Biochemist: The binder covers a patch of helices and an adjoining strand on a MaoC-like domain-containing protein from a Chloroflexota bacterium.

The target is: MTSEMQRRQAGVWGCPPVFYLPGGWMGSTESRQAAGLRAPALSGGKHMALQPTFEAVKEGDQLPTVTLNCDSQRLVLWAAGSGDYYQIHYDKDFAQATGLPDRITHGALKHAVLGRMLHEWVGEKGRVQRVACQYRGMDMIDKDLIAKGIITAKRTENGQNLVDLEIWTEDPSGQKTTPGTATVALP

The starting minibinder, 67 residues long, is: MRRRPARVVRLRLSADDSGSDALIRRILRVLQEAERNGDPAELLFPESDSNEVYRAFKAKAGDALDR

Structure prediction before any mutation:
Amino acid sequence: MTSEMQRRQAGVWGCPPVFYLPGGWMGSTESRQAAGLRAPALSGGKHMALQPTFEAVKEGDQLPTVTLNCDSQRLVLWAAGSGDYYQIHYDKDFAQATGLPDRITHGALKHAVLGRMLHEWVGEKGRVQRVACQYRGMDMIDKDLIAKGIITAKRTENGQNLVDLEIWTEDPSGQKTTPGTATVALP
Amino acid sequence: MRRRPARVVRLRLSADDSGSDALIRRILRVLQEAERNGDPAELLFPESDSNEVYRAFKAKAGDALDR
Repeated sequence: MTSEMQRRQAGVWGCPPVFYLPGGWMGSTESRQAAGLRAPALSGGKHMALQPTFEAVKEGDQLPTVTLNCDSQRLVLWAAGSGDYYQIHYDKDFAQATGLPDRITHGALKHAVLGRMLHEWVGEKGRVQRVACQYRGMDMIDKDLIAKGIITAKRTENGQNLVDLEIWTEDPSGQKTTPGTATVALP
Repeated sequence: MRRRPARVVRLRLSADDSGSDALIRRILRVLQEAERNGDPAELLFPESDSNEVYRAFKAKAGDALDR
């Protein structure tokens, strides 16, 4: 903690507004969530996300998936935004010289995709408390990265309704390249 | 038979940082090191501001996550 300055966030996630998830919640599954947690505004392309509740979810439920194609532009965007310019992520010749078949996706991007899946799922009244994973596999450039999750337990702790999950990313062959666990709080 | 303890790189996150850039760089450095070492990484959001931290992170790298 470098200082005690308060972060002021007019962002879309602090009390997640009903702007809904940047394409993820609705776009990743094509599912309709316009059943609306509120009266809809006339906004083209925005969708109301359904608010999951502790009562309504159960062990074994699967989360809506999030899929991103990790093309060269996405990897360059992540490198610039993150400051991680290690050349295996954007320089094919360098990646091959280190023994890789081609460029690979940043581990932190995979962690962030899991975070996106969770934050988009838990909705305006939910909170992500923990996101943990291990970077077990490589996710190659120009392939889909698919984030998935499944509820493994429900518990009440200190007045909070907590849901534990197994989470992971898959490559197109279905291999779990970034396995992990998460905990969220639901209303 | 005794299992070896898993090495877990943990970062406890708070919006009470001096600036969004410093916090985001710290998160990214921790995750990058965990990847290099093959260690699990764990991000903890113990306070109600976890969504604000995620939004700040996404705003910095947003097109990479949104497209």

Structural biologist: Every structure and binding effect we discuss is computed, not measured.

Biochemist: Binder Phe45 rests against target Gln129, with backbone hydrogen bonds to it and Arg127. Could F45T give a tighter hold?

Structural biologist: No, the predicted hold is looser, and no reliable pose emerges. Threonine may be too small to replace the ring's packing.

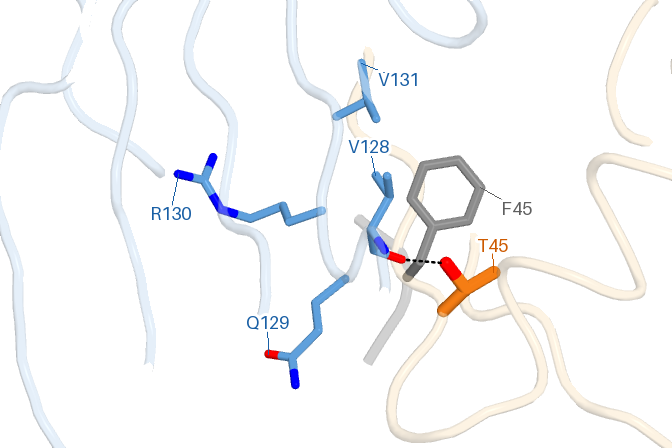
F45T beside target Val128 to Val131, with the old side chain gray, the new one orange and target residues blue. Each close-up shows one of several predicted models, with close polar atoms joined by dashes; the description keeps to bonds found in a majority of the models.

Biochemist: Binder Ala41 pairs backbones with target Cys133, Glu42 salt-bridges target Arg130, and Asn51 hydrogen-bonds to target His119. Should A41L+E42R+N51Y go into affinity maturation?

Structural biologist: No; it is predicted to undermine binding severely. The binder's placement becomes uncertain, and this variant alone cannot separate the three edits.

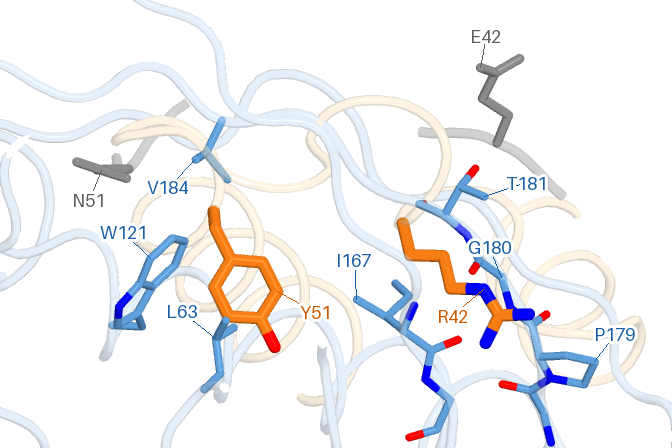
N51Y and E42R overlaid on the earlier pose, with target residues including Trp121, Trp168 and Thr181.

Biochemist: Is binding worse or better with E42R alone, replacing the glutamate that touches target Arg130 and Ala132?

Structural biologist: Far worse in the prediction, again without a dependable pose. A positive charge facing Arg130 probably turns attraction into repulsion.

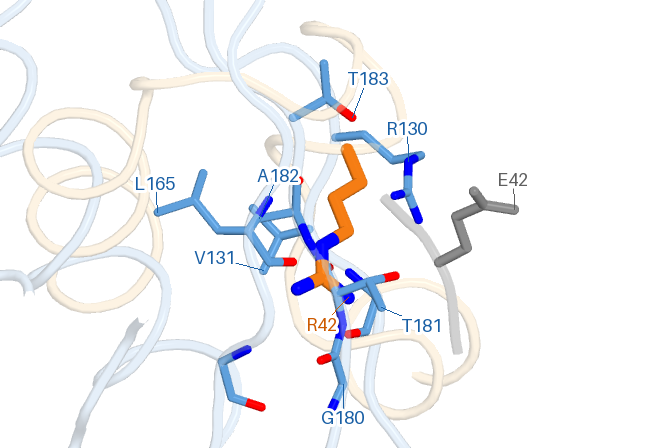
E42R overlaid on the earlier pose, with target residues including Arg130, Ala132 and Thr181.

Biochemist: Binder Ala15 has no lasting target contact, while Phe45 lies against target Gln129. Could A15L+F45Y tighten the hold?

Structural biologist: Yes, the modelled hold is tighter, making this the baseline for further edits. The binder shifts, and Tyr45 packs against target His119, Val128 and Gln129. Binder Glu47 reaches target Arg127, while Asn51 loses its bond to target His119. Leu15 makes no steady contact, so the ring's broader packing is the likelier explanation, though neither edit is isolated.

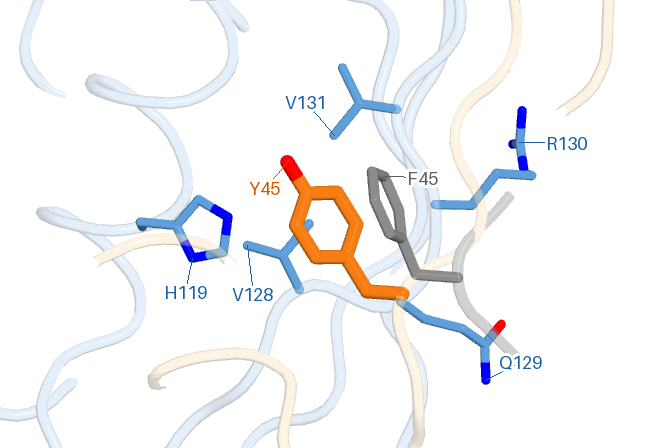
F45Y with target His119 and Val128 to Val131.

Biochemist: Gly38, in a binder loop, only grazes target Gln134. Should G38A go forward?

Structural biologist: No; predicted binding falls sharply, with no trustworthy pose. That faint contact doesn't explain it. Perhaps the loop needs a backbone shape that glycine adopts more easily.

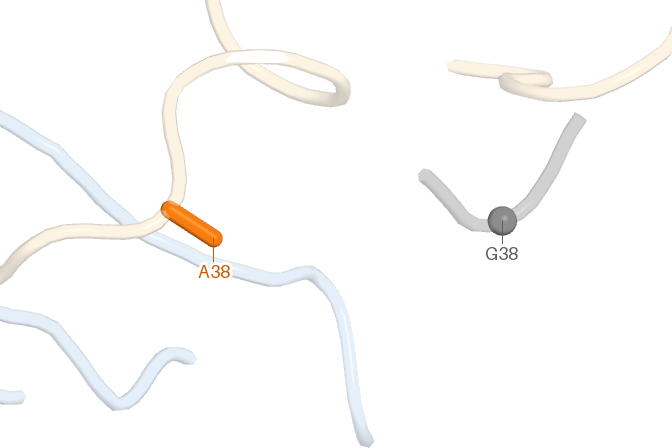
G38A overlaid on the earlier pose, with no target residue close enough to draw.

Biochemist: Lys60, on the binder's second helix, just brushes target Gly81. Is binding worse or better with K60F?

Structural biologist: Better, by prediction, so it joins the baseline. The pose shifts and Phe60 lies against target Gly81 and Ser82, while binder Ala61 eases off target Trp78. A flat ring may cover those small residues better than a flexible, charged chain.

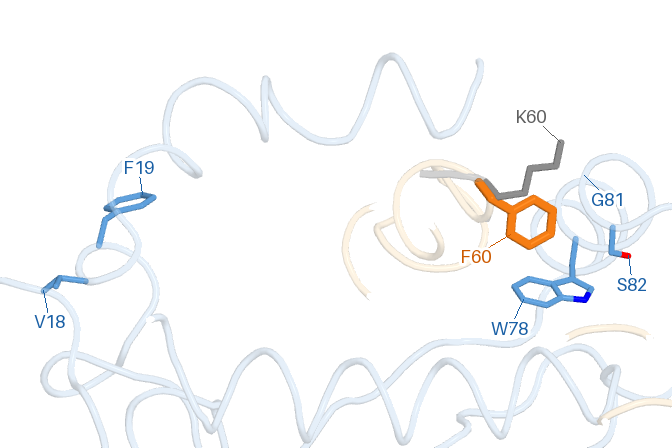
K60F with target residues including Trp78, Gly81 and Ser82.

Biochemist: Binder Glu42 bridges to target Arg130, Leu43 contacts target His111 and Val131, and Ser50 hydrogen-bonds to target Val128's backbone. Could E42N+L43Y+S50F strengthen the hold?

Structural biologist: No, the computed hold is much looser, with no settled pose. Lost polar bonds or crowding by two new rings could be responsible.

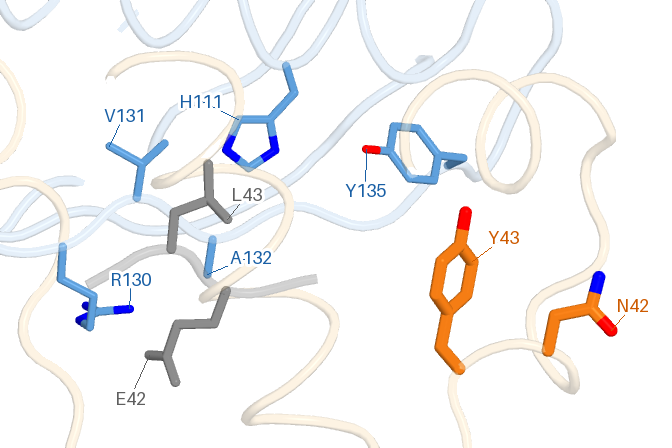
L43Y and E42N overlaid on the earlier pose, with target residues including His111, Arg130 and Tyr135.

Biochemist: Binder Gln32 skims target Asp84, Pro40 rests on target Gln134, and Ala61 hardly reaches target Trp78. Should Q32I+P40E+A61V go into maturation?

Structural biologist: Yes; it is predicted to boost binding and becomes the baseline. Ile32 packs against Asp84, Val61 against Trp78, and Glu40 along target Ala132 to Gln134, hydrogen-bonding to the last. Binder Arg36 gains a salt bridge to Asp84 and Leu28 reaches Trp78, though Phe60 loses its packing. Fuller hydrophobic cover and new polar bonds may both help, but no single edit can take credit.

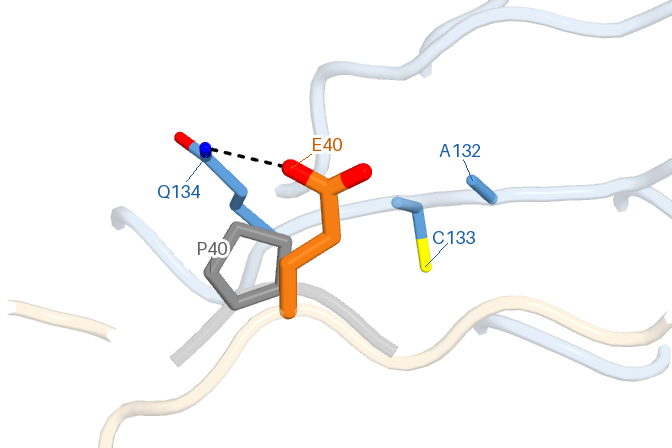
P40E with target Ala132, Cys133 and Gln134.

Biochemist: Binder Glu35 bonds to target Gly107's backbone and touches Tyr135, but sits near the target's similarly negative Asp84. Is binding worse or better with E35D?

Structural biologist: Neither; predicted binding is about unchanged, so Glu35 stays. The shorter aspartate keeps both contacts and avoids Asp84, but binder Arg55 loses its salt bridge to target Glu124. Those effects may cancel.

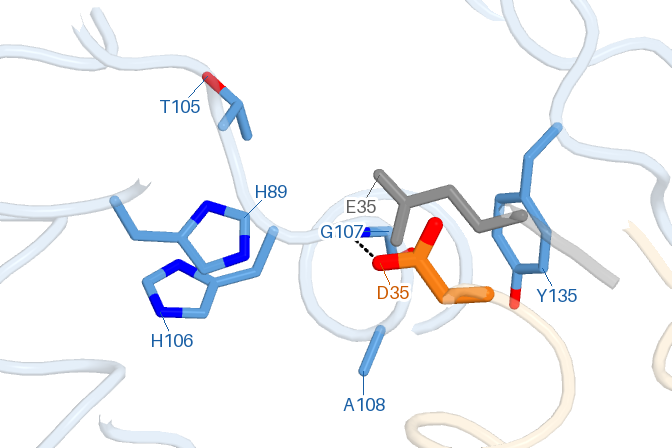
E35D with target residues including Gly107, Ala108 and Tyr135.

Biochemist: Binder Lys58 salt-bridges target Glu120, and Leu65 nestles against target Ala112, Val113 and Arg116. Could K58E+L65I give a firmer hold?

Structural biologist: No, a far looser one is predicted. The binder shifts, placing Glu58 against target Pro17 and Ile65 by target Arg74 and Trp78. Giving up both a charge pair and leucine's hydrophobic seat is the likely cost.

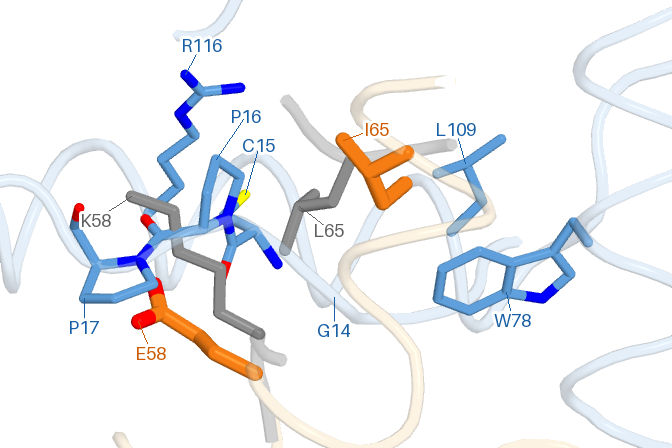
L65I and K58E with target residues including Pro17, Trp78 and Arg116.

Biochemist: Binder Ile32, Glu42 and Val61 touch target Asp84, Arg130 and Trp78, respectively. Should I32R+E42M+V61I go forward?

Structural biologist: Optional; modelled binding seems unaffected, and the baseline stays. All three keep those neighbors, and Ile61 adds target Ser82. Met42 packs without a salt bridge, suggesting that the bridge is dispensable here, although the other edits might compensate.

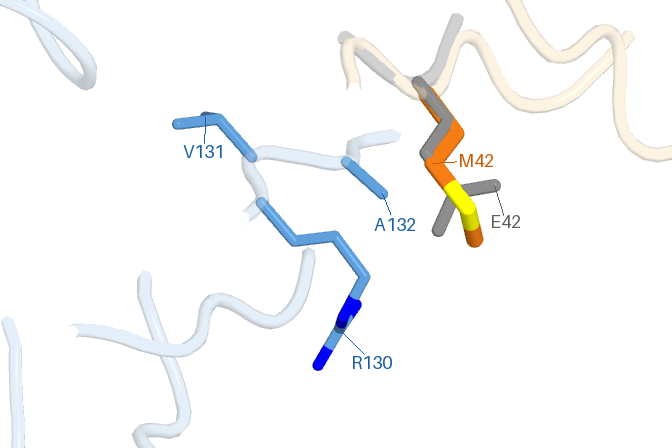
E42M with target Arg130, Val131 and Ala132.

Biochemist: Binder Glu47 touches target Arg127 and hydrogen-bonds to Gln160. Binder Phe57 and Val61 share target Trp78, with Phe57 also against Ala112. Is binding worse or better with E47L+F57Y+V61I?

Structural biologist: Worse, as computed. Leu47 touches Gln160 without that hydrogen bond, Tyr57 makes only glancing contacts, and Ile61 stays on Trp78. Since Ile61 is tolerated in the previous variant, the lost bond or a hydroxyl in a hydrophobic patch seems more suspect.

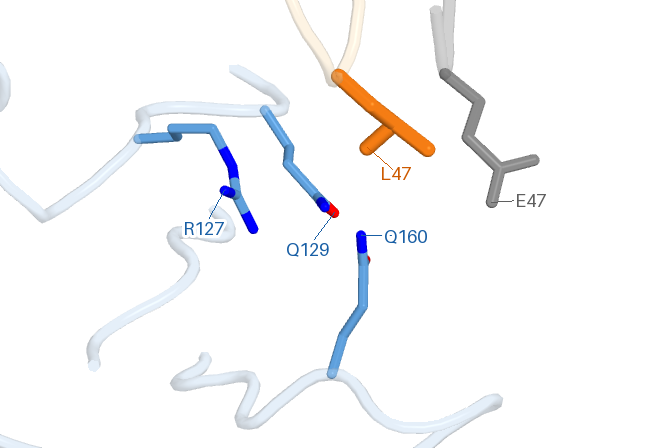
E47L with target Arg127, Gln129 and Gln160.

Biochemist: Could K58E alone, replacing the lysine paired with target Glu120, tighten the hold?

Structural biologist: No, the predicted hold is looser. Glu58 pairs with target Arg116 instead, and the shifted binder loses contacts with target Trp78, His111 and Gln134. The new bridge apparently cannot repay those losses. The larger drop with L65I included suggests that leucine's shape matters too.

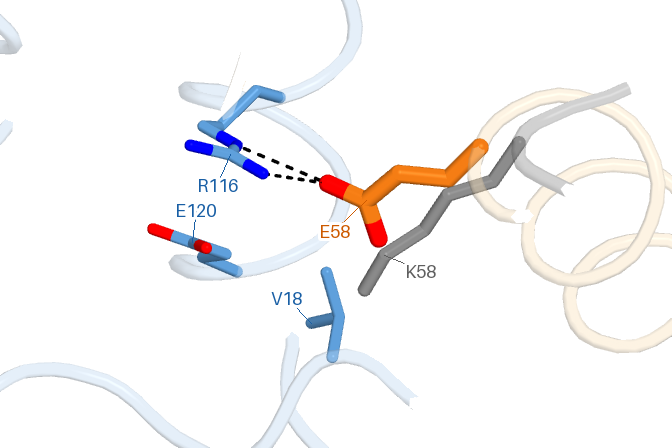
K58E with target Val18, Arg116 and Glu120.

Biochemist: Binder Leu31 sits against target Ala108 and His111, while Glu40 and Glu47 bond to target Gln134 and Gln160. Should L31N+E40R+E47R enter maturation?

Structural biologist: No; it is expected to weaken binding. Asn31 gains hydrogen bonds to target His111 and Tyr135, and Arg40 to target Thr181. But Arg40 lies near target Arg130, and Arg47 scarcely meets target Arg127. Charge repulsion is plausible, though the edits aren't separated.

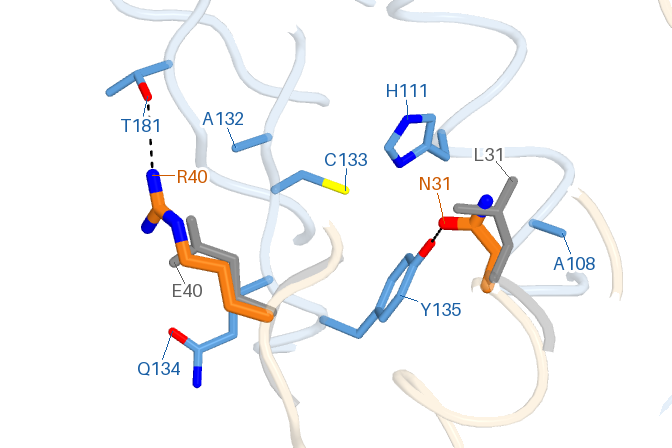
E40R and L31N with target residues including His111, Gln134, Tyr135 and Thr181.

Biochemist: Binder Ser48 sits in a loop without consistent target contact. Is binding worse or better with S48G?

Structural biologist: Worse in the prediction, although Gly48 gains a backbone hydrogen bond to target Arg127. The contacts don't explain this; extra loop flexibility might.

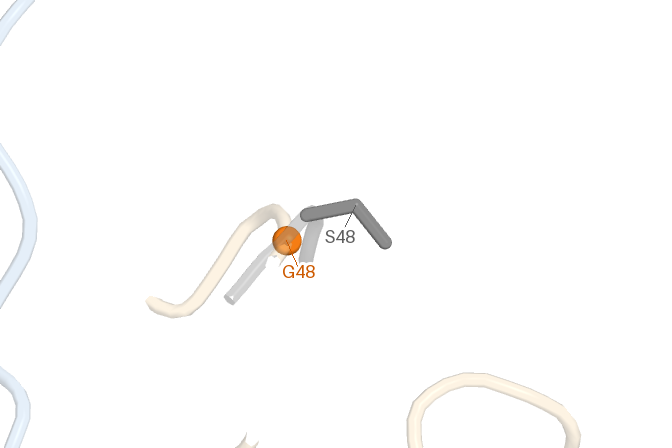
S48G with the old binder overlaid on the new pose and no target residue close enough to draw.

Biochemist: Which design comes out best overall?

Structural biologist: The one carrying A15L+Q32I+P40E+F45Y+K60F+A61V, predicted to bind far better than the start, with a confidently modelled interface.

Its sequence is: MRRRPARVVRLRLSLDDSGSDALIRRILRVLIEAERNGDEAELLYPESDSNEVYRAFKAFVGDALDR

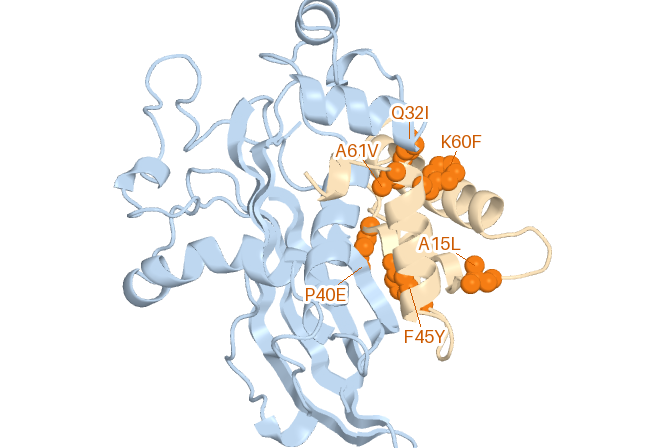
The final complex, with the target pale blue, the binder pale orange and side chains that differ from the start as orange spheres.

Biochemist: What does this target want from a binder?

Structural biologist: The predictions favor backbone pairing from binder positions 41, 43 and 45 to target Cys133, Val131 and Gln129, with an aromatic ring at 45. Around that arginine-bearing strand, they favor glutamates at binder positions 40, 42 and 47, though methionine at 42 appears tolerable.

Against the target's helices, they favor hydrophobic side chains: binder Leu28, Phe57 and Val61 on Trp78, Leu31 on His111, and Leu65 on Ala112 and Val113. Binder Arg36, Arg55 and Lys58 supply positive partners for target Asp84, Glu124 and Glu120.

They disfavor reversing the binder's charge at 42 or 58, shrinking 45 to threonine, and swapping Gly38 for alanine or Ser48 for glycine. Even loop residues that hardly meet the target can matter to predicted binding.